The binder in this run covered a surface built mostly from loops on an archaeal thioredoxin-like fold domain-containing protein. One edge held a cysteine-bearing loop, the middle offered exposed backbone beside a methionine, and the far side carried a glutamate and a tyrosine-proline pair. All structures and effects on binding here were a model's predictions, plausible but never measured.

Target: MSTFLSDIIDLSRGEPKISSDLKEQVRSISFPVHIQVFITPQCPYCPPAVKLAHDFAMLNPNVTGDMVEVTEFPALSEKYNVMGVPKTVINETLELEGAYPVDVVLKKILELKP

Starting binder: MRFLRREELEDGTIIYYFEPDSKREAKRFVRLYKNDPDYRAWIEMPNPYEGKPIEVRLERLPQ

The binder's third strand and the following loop, residues 40 to 49, ran across this surface, hydrogen bonding to the backbone of target Met83, Val85 and Ala99. Its helix lay against target Met83 and Glu97. Each step mutated the working design, the best binder so far, and was compared with it.

## Step 1: R57I

Arg57, on the binder's fourth strand, rested against target Gln42. Isoleucine was expected to hurt badly, and the variant was dropped. No reliable binding pose emerged, perhaps because a branched hydrocarbon suited this polar edge poorly.

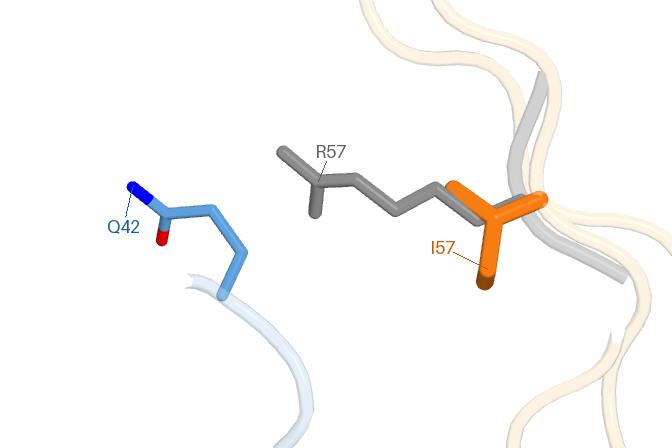
R57I near target Gln42, laid onto the earlier design's pose, with the old side chain gray, the new one orange and the target blue. The close-ups each come from a single predicted structure, whose polar contacts are dashed; the description keeps to bonds found in a majority of the models.

## Step 2: K34R+I43V+E44H+M45L

Binder Lys34, in the helix, grazed target Glu78. Along the central segment, Ile43 touched target Met83 and Gly84, Glu44 touched Cys43 and Tyr45, and Met45 touched Gly84 and Glu97. The variant was predicted to bind more tightly and became the working design. Arg34 hydrogen bonded to target Asn81, His44 added target Pro44, Leu45 added target Gly98, and Val43 kept the old contacts. Fuller packing may have helped, though no mutation could be credited alone.

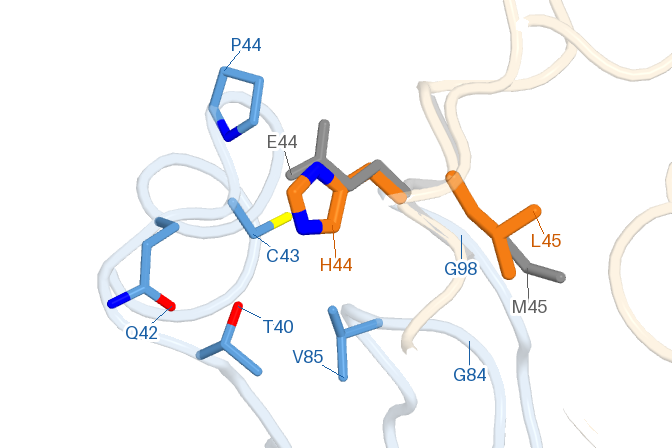
M45L and E44H with target Thr40, Gln42, Cys43, Pro44, Gly84, Val85 and Gly98.

## Step 3: K27Y

From the binder's helix, Lys27 lay on target Met83 and formed a salt bridge with Glu97. Tyrosine was predicted to destabilize the complex, so lysine stayed. The ring touched target Met83, Gly84 and Glu97 and hydrogen bonded to the glutamate, but apparently this could not replace the charge pair.

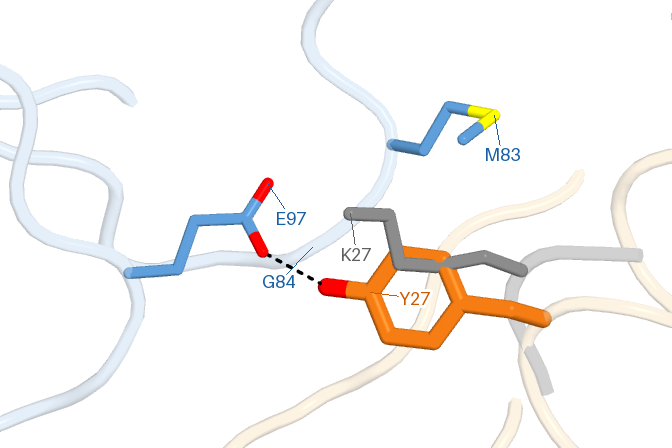
K27Y with target Met83, Gly84 and Glu97.

## Step 4: F18Y

Phe18, on the binder's second strand, had no lasting contact with the target. Adding a hydroxyl was expected to help, and the mutation was kept. Tyr18 also stayed clear of the target, leaving the gain unexplained by contacts.

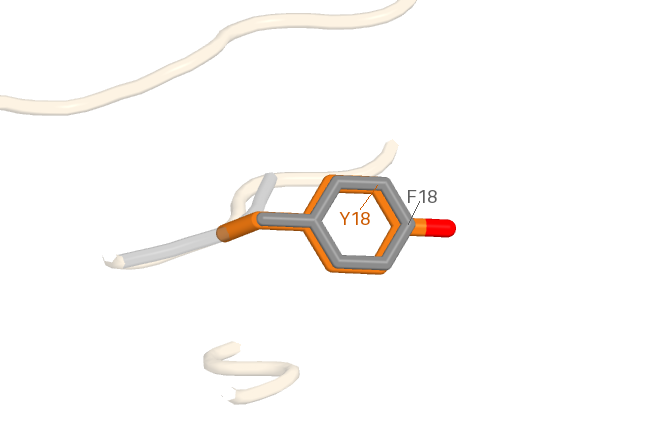
F18Y, with no target residue near enough to draw.

## Step 5: P20A

Pro20 sat in the binder loop before the helix, off the interface. With alanine, the design was predicted to bind more tightly and was carried forward. Ala20 made no steady contact either, but binder Lys23 gained a hydrogen bond to the backbone of target Glu97, and Lys27 packed against that residue. A more flexible loop may have let the helix settle.

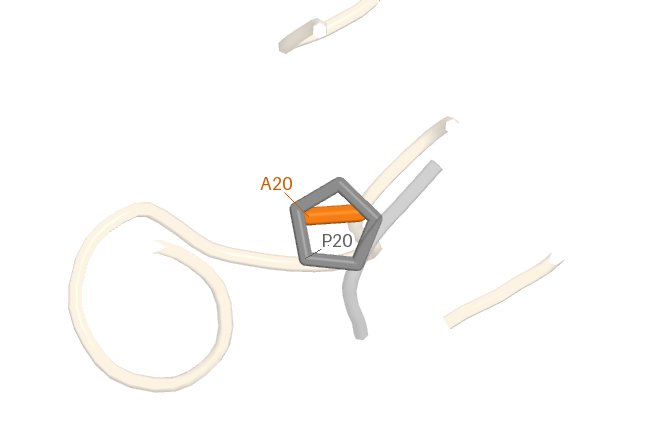
P20A, with no target residue near enough to draw.

## Step 6: P48M

Binder Pro48, in the loop after the third strand, lay against target Tyr100. Methionine was predicted to destabilize the complex severely and was discarded. It only brushed target Ala99, and binder Pro46 lost its backbone hydrogen bond to that residue. Proline probably both shaped the loop and fitted against the aromatic ring.

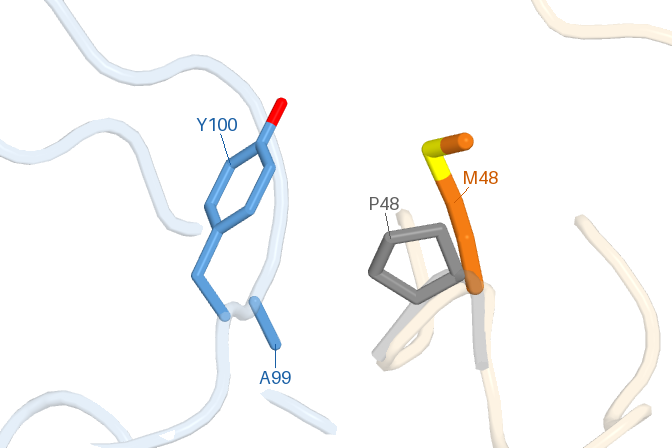
P48M with target Ala99 and Tyr100.

## Step 7: P48V+R57H

Binder Pro48 touched target Tyr100, and Arg57 touched target Gln42. Predicted binding was much weaker with both replaced, so the working design stood. His57 still reached the glutamine, but Val48 had no steady partner, and the binder's helix lost some contact with target Glu97. Losing the proline was the likelier cause, though this step could not separate the two.

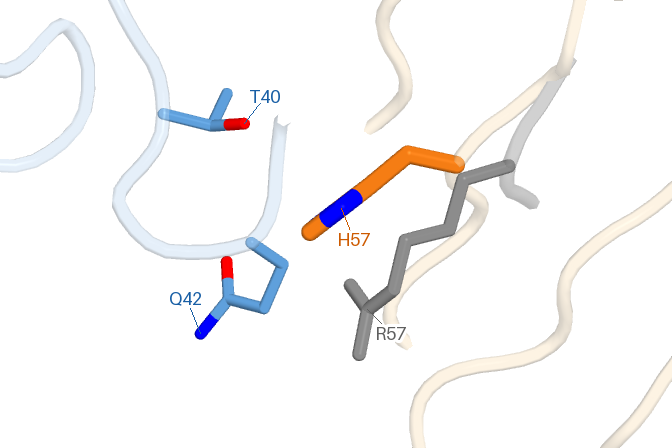
R57H with target Thr40 and Gln42.

## Step 8: R34E+K52L

Binder Arg34 hydrogen bonded to target Asn81, while Lys52, in the long loop, leaned on target Tyr45. The pair was expected to hurt and was left behind. Leu52 still met the tyrosine, but Glu34 lost touch with the target, and binder Trp42 shifted from target Val82 and Met83 toward Thr71. The missing hydrogen bond may have contributed.

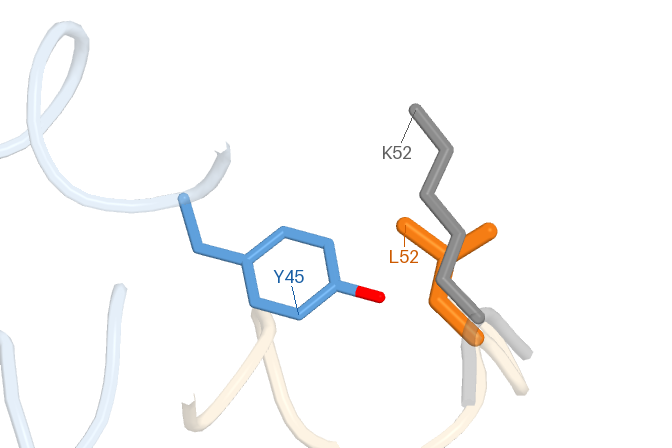
K52L with target Tyr45.

## Step 9: E55R

Glu55, on the binder's fourth strand, barely reached target Pro44. Reversing its charge left predicted binding essentially unchanged, and glutamate was retained. Arg55 merely skimmed target Tyr45, suggesting a position too peripheral for charge to matter much.

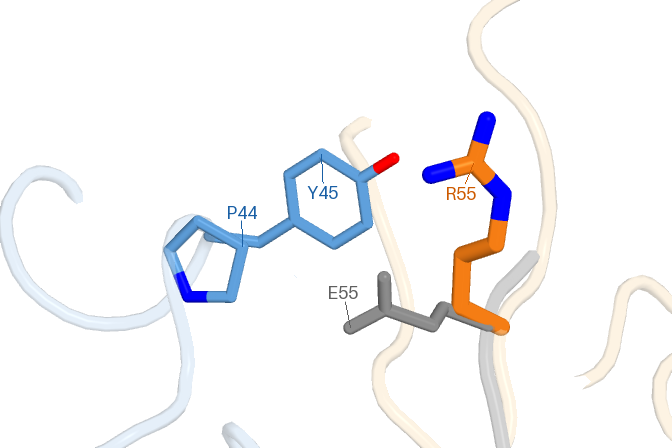
E55R with target Pro44 and Tyr45.

## Step 10: K27M+R34K+L45A+P53R

In the binder, Lys27 paired with target Glu97, Arg34 bonded to target Asn81, Leu45 covered target Gly84, Glu97 and Gly98, and the backbone of Pro53 bonded to target Tyr45. Together the mutations were expected to hurt greatly and were rejected. The model found no convincing pose. Removing a salt bridge while shrinking a central side chain was a plausible cause, but individual effects were unresolved.

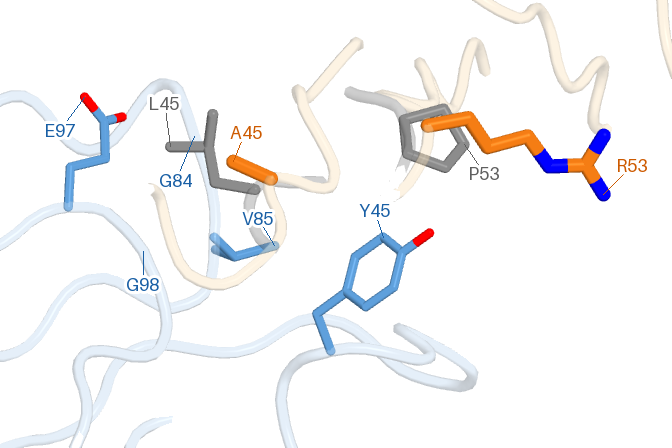
L45A and P53R with target Tyr45, Gly84, Val85, Glu97 and Gly98.

## Step 11: V43I+R57E

Binder Val43 sat on target Met83 and Gly84, and Arg57 on target Gln42. This combination was predicted to stabilize the complex and became the working design. The restored Ile43 made the same contacts as valine, while Glu57 hydrogen bonded to target Thr40. Binder Ile15 and Tyr17 now packed on target Gln42, although the helix contacts gained in step 5 disappeared. The new hydrogen bond may have helped, but it was not tested alone.

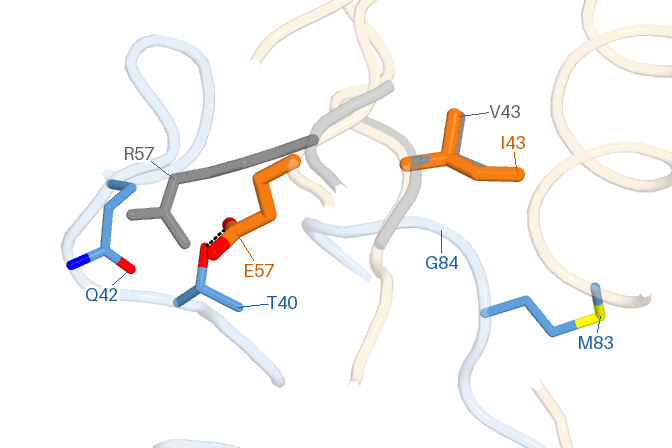
V43I and R57E with target Thr40, Gln42, Met83 and Gly84.

## Step 12: K27A+R31N+Y49N+P53I

Binder Lys27 and Arg31 both lay on target Met83, the lysine also pairing with Glu97. Tyr49 touched target Pro101, and Pro53 bonded through its backbone to target Tyr45. The variant was predicted to bind far more weakly and was set aside. Ile53 kept the backbone bond, but Ala27 and Asn31 hardly reached the methionine, and Asn49 lost its partner. The shorter side chains probably gave up too much packing, along with the salt bridge.

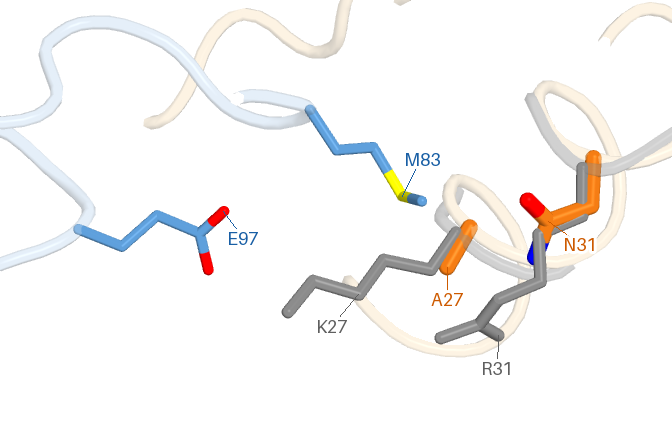
K27A and R31N with target Met83 and Glu97.

## Step 13: R31T+L45P+Y49W+E59K

Binder Arg31 touched target Met83, Tyr49 touched target Pro101, and Glu59 grazed target Gln42. Leu45 made backbone hydrogen bonds with target Val85 and Ala99. These mutations were predicted to destabilize the complex greatly and were not kept. No trustworthy pose remained. Proline lacks an amide hydrogen and could have broken the backbone pairing, though the other three mutations may have shared the blame.

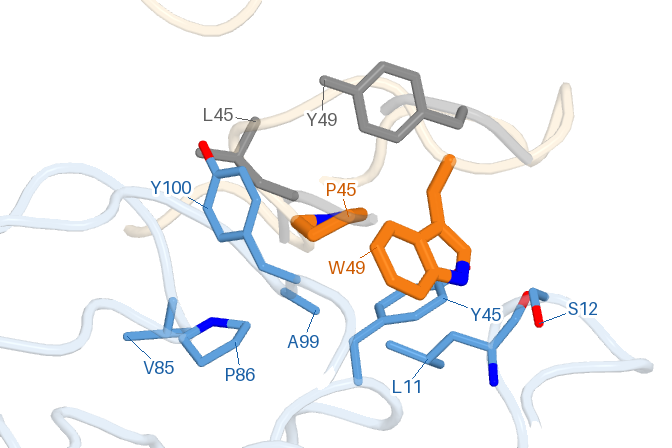
L45P and Y49W with target Leu11, Ser12, Tyr45, Val85, Pro86, Ala99 and Tyr100.

## Step 14: K23E

Lys23, early in the binder's helix, formed another salt bridge with target Glu97. Glutamate was expected to hurt, and lysine remained. The mutation put two negative charges close together, presumably turning attraction into repulsion.

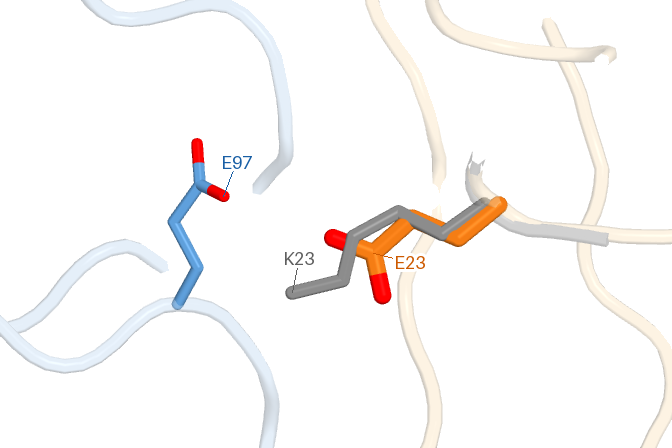
K23E with target Glu97.

## Step 15: P48V

Binder Pro48, still against target Tyr100, was changed to valine on its own. Much weaker binding was predicted, so proline stayed. Val48 only grazed target Ala99, and binder Leu45 and Pro46 both lost their backbone bonds to that residue. As with methionine, hydrophobicity seemed no substitute for proline's ring, and this mutation could have accounted for step 7.

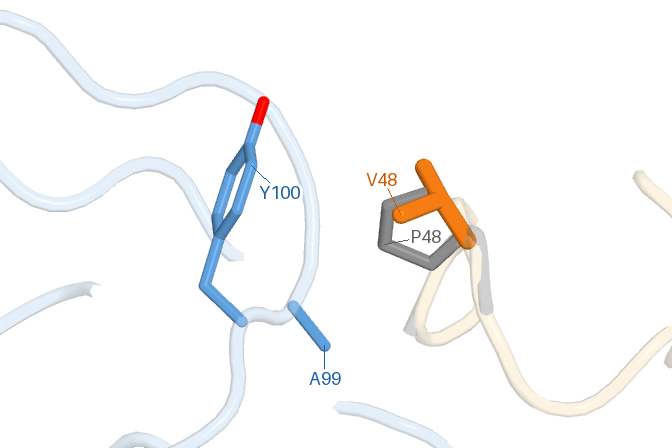
P48V with target Ala99 and Tyr100.

## Step 16: R40Q+E57K

Binder Arg40, on the third strand, rested on target Thr71, and Glu57 hydrogen bonded to target Thr40. The pair was expected to hurt substantially and was dropped. Gln40 scarcely reached Thr71, while Lys57 bonded to target Gln42, which lost its contacts with binder Ile15 and Tyr17. Binder Leu45 also lost its bond to target Ala99. Either mutation could have loosened the fit.

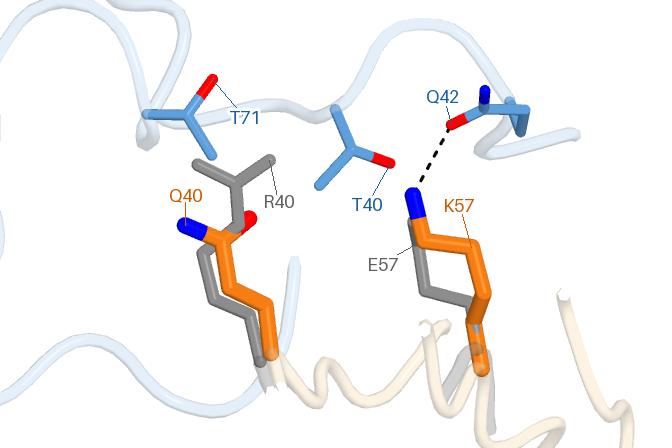
E57K and R40Q with target Thr40, Gln42 and Thr71.

## What the target wanted

The best design came from step 11 and carried F18Y+P20A+K34R+E44H+M45L+R57E relative to the start. It was predicted to bind far more tightly than the starting binder, with a confidently modelled interface.

Final binder: MRFLRREELEDGTIIYYYEADSKREAKRFVRLYRNDPDYRAWIHLPNPYEGKPIEVELERLPQ

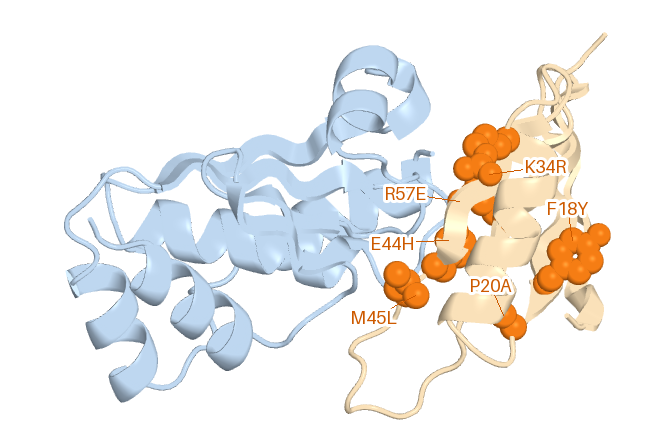
The whole final complex, with the target pale blue, the binder pale orange and side chains that differ from the start as orange spheres.

The predictions favored a binder whose residues 43 to 46 paired with the backbone of target Met83, Val85 and Ala99. Isoleucine or valine served at binder position 43, histidine at 44 and leucine at 45, while Trp42, never varied, covered target Thr40, Val70 and Thr71. Single mutations gave the clearest support to Pro48 against target Tyr100 and to the positive charges of Lys23 and Lys27 beside target Glu97. Tyr18 and Ala20 were favored without touching the target.

Combined mutations pointed more tentatively to long side chains at binder positions 31 and 40, an aromatic at 49 against target Pro101, and glutamate at 57 bonding to target Thr40. The predictions argued against replacing Pro48, putting an acid beside target Glu97 or using isoleucine at 57, and, less certainly, against alanine or proline at 45.